The surface that the binder covered was a stretch of β-strands and their flanking loops, on a C-type lysozyme inhibitor domain-containing protein from Allofrancisella. It mixed aromatic and aliphatic side chains with charged ones, and our binder was a helical miniprotein of 73 residues.

The target sequence: MRKIKCLSIYFLLFIYACLECYSYALDVEKDAQSIFVDNKKEEIILTFYSLSDKSLSFIKLIYQGKEYTLPQVVSADGARFDDGRDIAIWLKGDRLYLDKNNQTFQRKEFFLDTSK

The starting binder: SSDLDALLEASEDSKAFGRNLIRFAKRYAKKLKDKDKEKSKQYRAYRKLYEAARKLFIQKYGKEEFEKVEKED

This is the structural model for those sequences.
């Protein structure tokens, strides 16, 4: 009930100063998890997260035994998550395109695994 | 007492996830600060995420482990 008390202060617009103390209490939501596979049976596991106030969307990406945390970035088509350093993905429909910056000539395609 | 506690405990390697989350939040807060977006909702969110993750990481793994995270960044 105490978390609800903190969240319920958004119903009380007139206590705006208190909102700066309480409304910045951070809740991270796990929105979804998806598994993508390629033609060589390699897996990418994505876990989608957002902040409860919708100010951030980001993912945990597991690939080849390594874990990455990527923010959502602007994309004209589909959804793109990019750390601007090591790895990026582009999601469109049931497909995932993986781009690793250390191998700029290579882009890998993965497909949503609905069996899992 | 937030979903962040649950996320760190539910991770298969919660120490690695905690480290990655600290570095993620710090890096993107810095990027926004460098672009003079310190007053943005996103900057404040990254700052809060960093401080929460840091506090929880120190509580769970100790300050010495946290200092290793900051050095290797």
């Amino acid at each position: 009930m105490r978390k609800i008390k903190c969240l319920s202060i958004y119903f009380l617009l007139f206590i705006y100063a208190c909102l700066e103390c309480y409304s910045y209490a951070l809740d991270v939501e796990k929105d979804a998890q998806s598994i993508f596979v390629d033609n060589k049976k390699e897996e990418i596991i994505l876990t989608f997260y957002s902040l409860s106030d919708k100010s951030l969307s980001f993912i945990k990406l597991i690939y080849q035994g390594k874990e990455y945390t990527l923010p959502q970035v602007v994309s004209a088509d589909g959804a793109r998550f990019d750390d601007g350093r090591d790895i990026a993905i582009w999601l469109k429909g049931d497909r995932l395109y993986l781009d690793k910056n250390n191998q700029t000539f290579q882009r890998k395609e993965f497909f949503l695994d609905t069996s899992k | 007492s937030s979903d962040l506690d649950a996320l760190l405990e539910a991770s298969e390697d919660s120490k690695a996830f905690g480290r990655n989350l600290i570095r993620f939040a710090k890096r993107y807060a810095k990027k926004l600060k460098d672009k003079d977006k310190e007053k943005s909702k996103q900057y404040r969110a990254y700052r809060k995420l960093y401080e929460a993750a840091r506090k929880l990481f120190i509580q769970k793994y100790g300050k010495e482990e946290f200092e290793k995270v900051e050095k290797e960044d």

Binder helix 1 laid L7 against the target's V28 and Y49. Helix 2 set F17, L21 and F24 along the strands carrying target K60, F58 and T69, while helix 3 met the loops at target Y24, L26, S55 and L56. All the structures and binding effects that follow came from computation, not measurement. Each mutant was built on the working design, the best so far, and compared with it.

## Mutant 1: F24Y

Here's what F24Y did to this binder: it lowered predicted affinity. F24 had rested on the target's F58, T69, L70 and P71, and with tyrosine no reliable pose emerged. The added hydroxyl may have been too bulky or polar for that largely greasy patch.

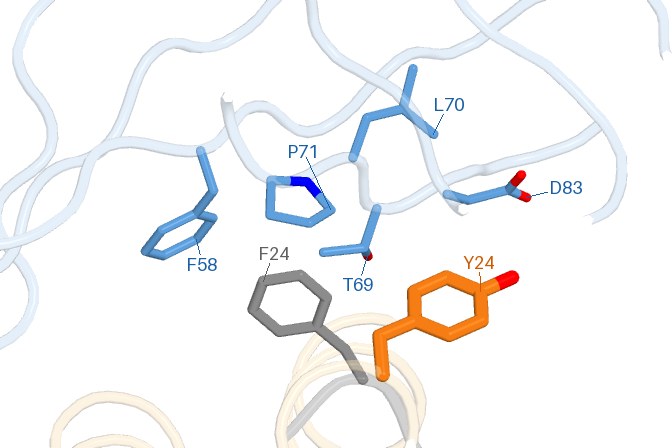
F24Y beside target F58, T69, L70, P71 and D83, with the old side chain gray, the new one orange and target residues blue. Throughout, dashed lines are the polar contacts of just the one model drawn; the text counts only contacts that most of the models share.

## Mutant 2: F24M

For F24M, the direction of predicted binding was sharply upward. Methionine still touched target F58, T69 and P71, and a flexible nonpolar chain plausibly fitted there better than either rigid ring. Binder S11 and the F17 backbone gained hydrogen bonds to target K60 and E67 respectively, while binder Y28 lost one to the target's D83 backbone. This became the working design.

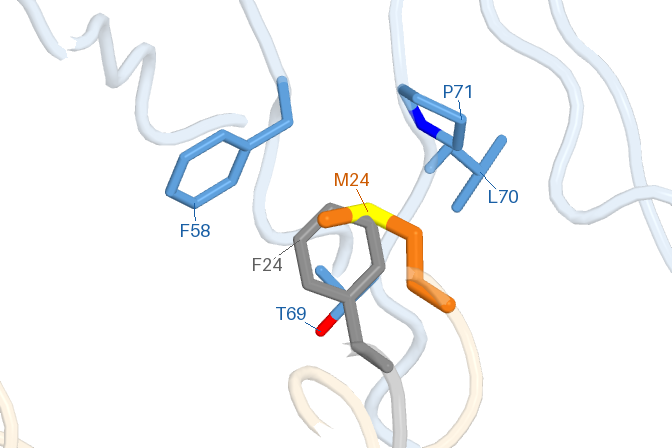
F24M with target F58, T69, L70 and P71.

## Mutant 3: D3A+Q42L

What D3A+Q42L did, basically, was greatly reduce modelled binding. Alanine removed a like-charge encounter with target D27 and made a backbone hydrogen bond with target V28, while position 42 still only grazed the target. Binder S11 lost its bond to target K60, and binder R27 and Y28 lost contact with target G84. Neither swap could be blamed alone.

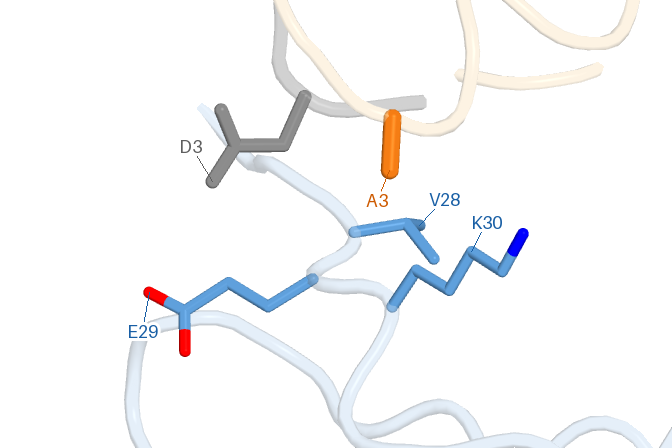
D3A near target V28, E29 and K30, with the old binder laid onto the new pose.

## Mutant 4: L7W

When we examined L7W, the result was a large predicted loss. Leucine had nestled against target V28 and Y49, whereas tryptophan found no lasting contact. Its double ring was probably too big for the spot.

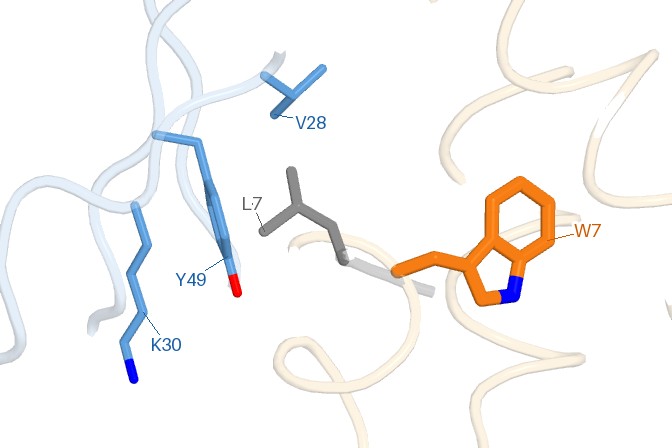
L7W with target V28, K30 and Y49.

## Mutant 5: L21A

The computed outcome of L21A was a severe loss. Leucine had leaned on target F58, and with alanine the complex could not be placed with confidence. A lone methyl group presumably left that ring poorly covered.

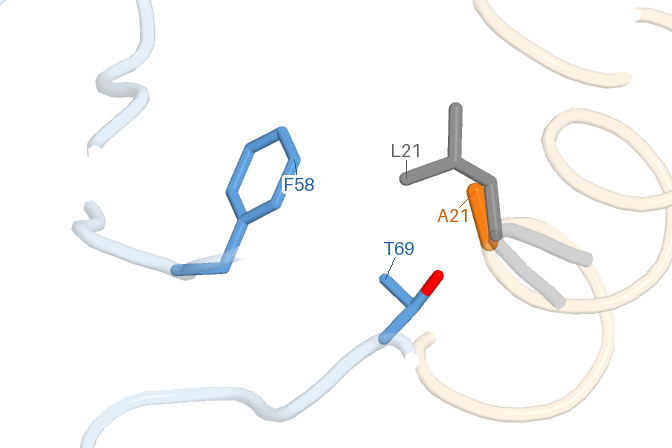
L21A with target F58 and T69.

## Mutant 6: N20L+K48M

Carrying N20L+K48M, the binder was predicted to be far weaker, and its pose became uncertain. N20 had hydrogen-bonded to the backbone of target E67, which a leucine side chain cannot do, while K48 had only brushed target L26. That made N20L the likelier cause, though the pairing left it unproven.

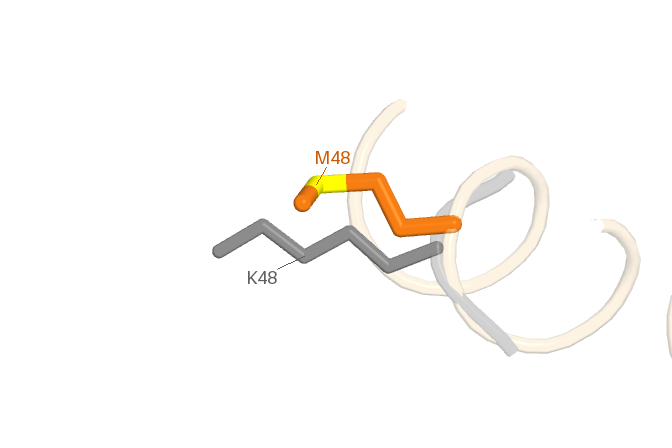
K48M, with the mutant laid onto the earlier pose and no target residue near enough to draw.

## Mutant 7: S2I+K55Q

Here's what S2I+K55Q did: it raised predicted affinity. S2 had hardly reached target L26, but I2 formed a backbone hydrogen bond with target V28. Q55 settled against target Y24, where lysine had made no stable contact. Either could have helped, despite binder S11 losing its bond to target K60, and both entered the working design.

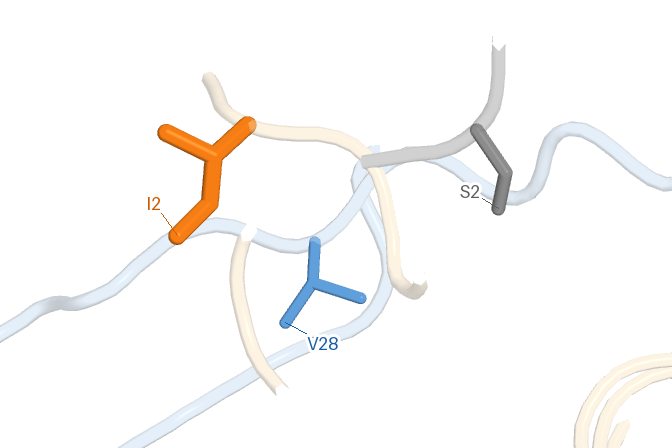
S2I beside target V28, with the old binder laid onto the new pose.

## Mutant 8: D3N+F17M

For D3N+F17M, modelled binding moved in no clear direction. Asparagine dropped the negative charge and made a backbone hydrogen bond with target L26. Methionine gave up the ring's packing on target Y49 and K60 for glancing contacts. A gain may have offset a loss, and we kept neither swap.

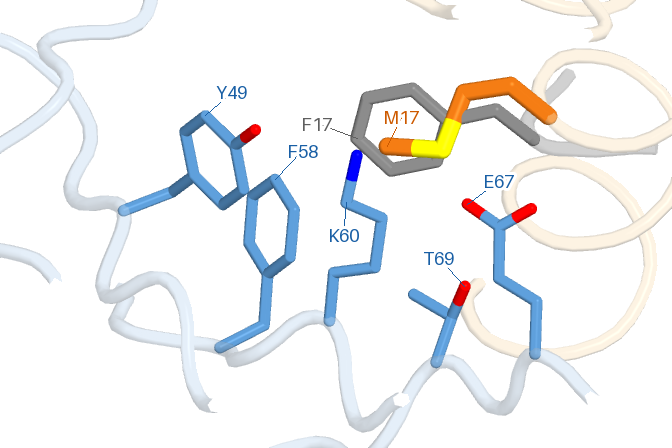
F17M with target Y49, F58, K60, E67 and T69.

## Mutant 9: K31L+E72Q

What K31L+E72Q did was cut predicted binding steeply. K31 had just reached target G84, and E72 target R85, and neither replacement held a contact. Losing an acid near that arginine might have mattered, but such faint contacts did not explain so large a drop.

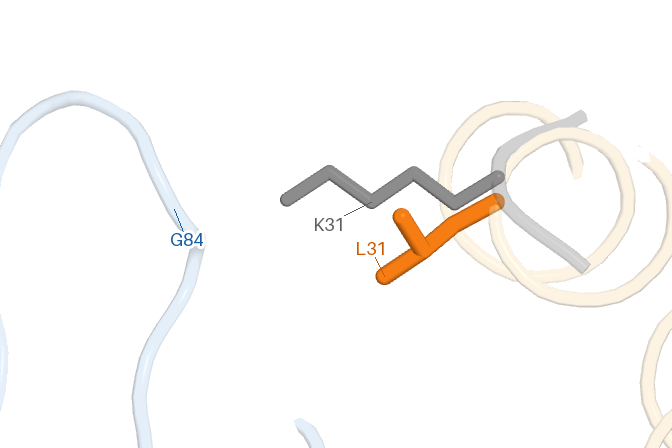
K31L near target G84.

## Mutant 10: D3E+F17M

With D3E+F17M, the computed result was a heavy loss relative to the working design. M17 again touched the target only lightly, and E3 sat close to the target's acidic D27. Only position 3 separated this mutant from D3N+F17M, suggesting that the longer acid brought repulsion that the neutral amide avoided.

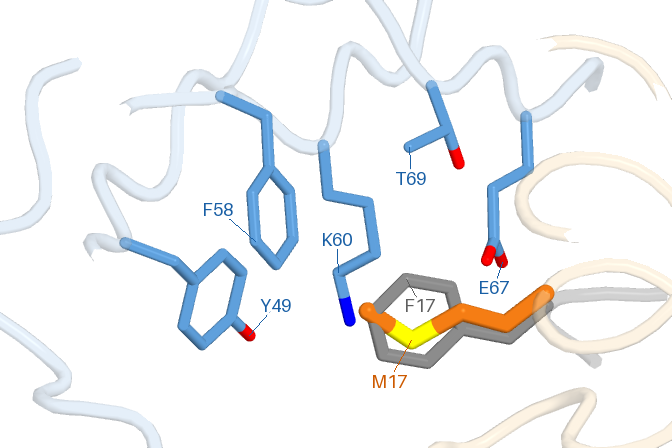
F17M, here in the mutant with D3E, among target Y49, F58, K60, E67 and T69.

## Mutant 11: K41Y

The outcome of K41Y for predicted engagement was a large loss. Both side chains lay against target S55, so the contacts offered no explanation. Perhaps lysine's positive charge suited a loop that also carried target D53.

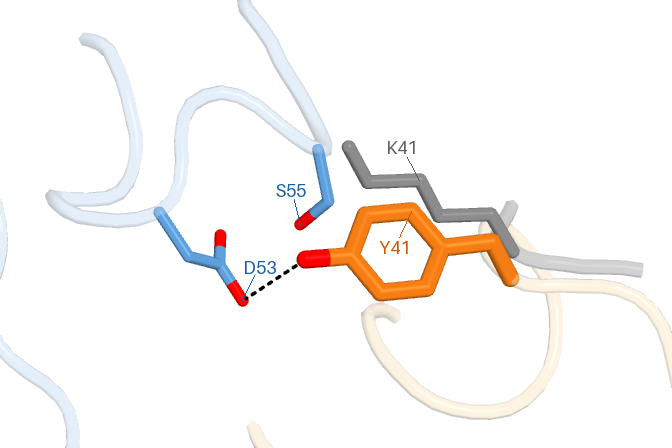
K41Y with target D53 and S55.

## Mutant 12: I2S+N20D

Carrying I2S+N20D, the binder was expected to bind much more weakly. Serine kept the backbone bond to target V28, so that bond did not require isoleucine. Aspartate, however, traded N20's hydrogen bond for a negative charge beside target E67. That looked the more damaging swap, although it was not tested alone.

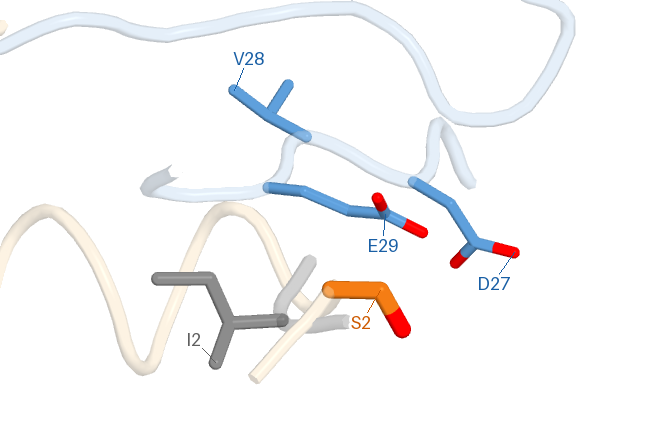
I2S with target D27, V28 and E29.

## Mutant 13: N20Y

Here's what N20Y did on its own: it lowered predicted affinity drastically. Asparagine had bonded to the target's E67 backbone, and tyrosine left no trustworthy pose. Together with the leucine and aspartate mutants, this suggested a need for a small, neutral hydrogen-bond donor.

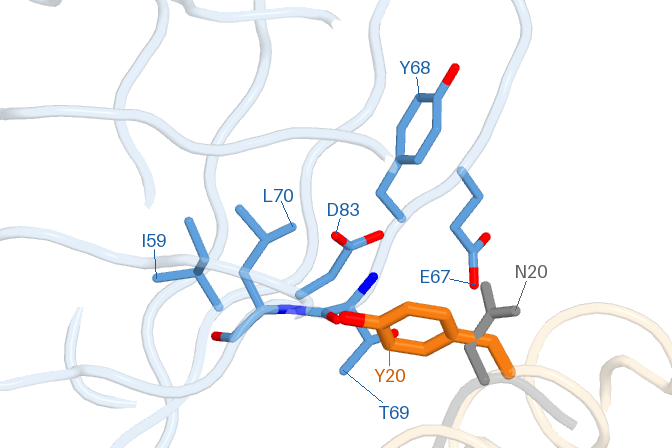
N20Y, laid onto the earlier pose, near target I59, E67, Y68, T69, L70 and D83.

## Mutant 14: K48V+A52M

For K48V+A52M, computed binding went steeply downward. Valine still touched target L26 but lost the salt bridge that K48 made with target D53 in this working design. M52 kept alanine's contact with target L26 and extended to target D27. Lost charge pairing, crowding or both could have been responsible.

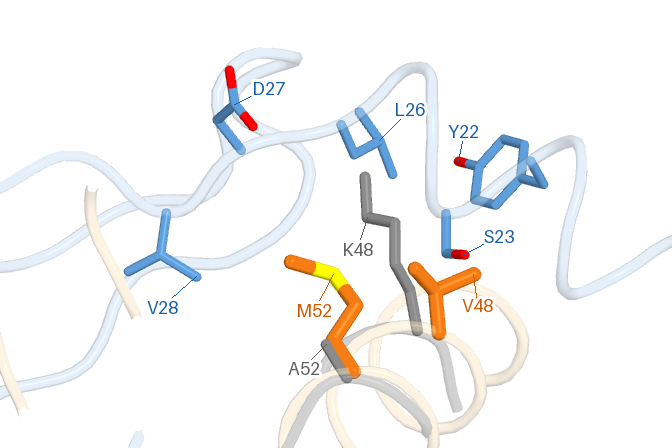
K48V+A52M near target Y22, S23, L26, D27 and V28, with the old binder laid onto the new pose.

## Mutant 15: L4D

What L4D did was strongly reduce predicted binding. Leucine had both covered target L26 and hydrogen-bonded to it, backbone to backbone. Aspartate held neither contact, and binder L7 came away from target Y49. A charge in this greasy spot seemed to loosen the start of helix 1.

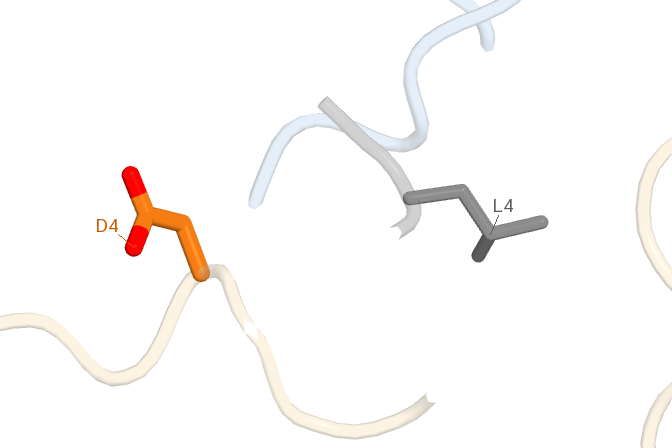
L4D, with the old binder laid onto the new pose and no target residue near enough to draw.

## Mutant 16: L21E

When we examined L21E, the result was a major predicted loss. In place of leucine's contact with target F58, there was no dependable pose. Since alanine had also fared badly, this position appeared to need both bulk and nonpolar character.

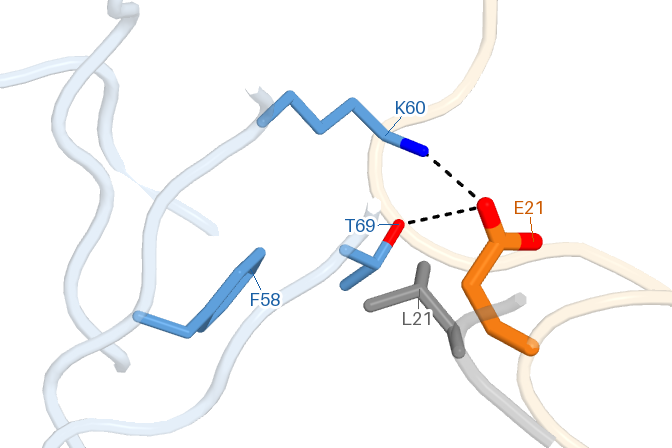
L21E with target F58, K60 and T69.

## Mutant 17: D3P+A16I

The modelled outcome of D3P+A16I was an improvement. Proline, like aspartate, only skimmed target L26 and D27, but it removed a charge and may have stiffened the loop. Isoleucine pressed against target E67, which alanine had scarcely reached. Binder D13 also gained a salt bridge with target K60, though it now sat against the like-charged E67. The credit could not be divided, and both swaps joined the working design.

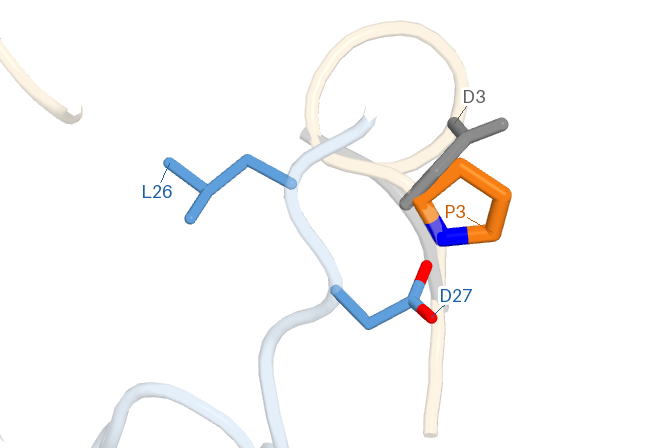
D3P with target L26 and D27.

## Mutant 18: K48R

Carrying K48R, the binder was predicted to bind about as well as the working design. Lysine had now been resting on target Y24. Arginine instead touched target L26 and formed a salt bridge with target D53, while binder L56 picked up target Y24. Either positive side chain apparently served, and lysine stayed.

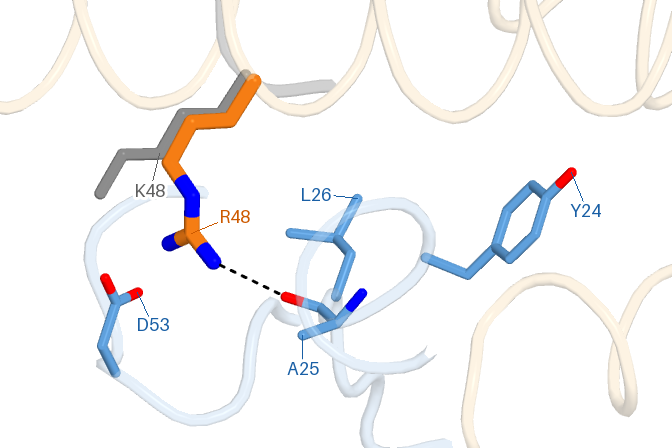
K48R with target Y24, A25, L26 and D53.

## The final design

The best design overall carried S2I+D3P+A16I+F24M+K55Q. Its predicted binding was far better than the starting binder's, and its interface was modelled with confidence.

Its sequence: SIPLDALLEASEDSKIFGRNLIRMAKRYAKKLKDKDKEKSKQYRAYRKLYEAARQLFIQKYGKEEFEKVEKED

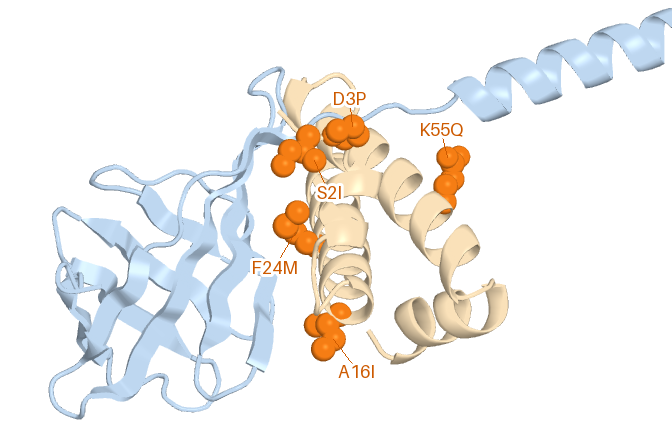
The final complex, with the target pale blue, the binder pale orange and the side chains that differ from the start as orange spheres.

So what did this target want? At the center, the predictions favored nonpolar side chains of the right size: leucine at binder position 21 and methionine at 24 over target F58, with F17 alongside. They favored asparagine at 20, bonded to the target's E67 backbone. Near the binder's N-terminus, they favored leucines at 4 and 7 against target L26, V28 and Y49, with backbone hydrogen bonds from positions 2 and 4.

Around the edges, binder R27 and Y28 held the target's D83–R85 loop, and the predictions leaned toward keeping positive charge at 41 and 48. I2 with Q55, and P3 with I16, were supported only as pairs. The things to avoid, by these predictions, were tyrosine at 20, 24 or 41, tryptophan at 7, a shrunken side chain at 21, and acids at 4 or 21, and probably also at 3 or 20, where they faced the target's own acids.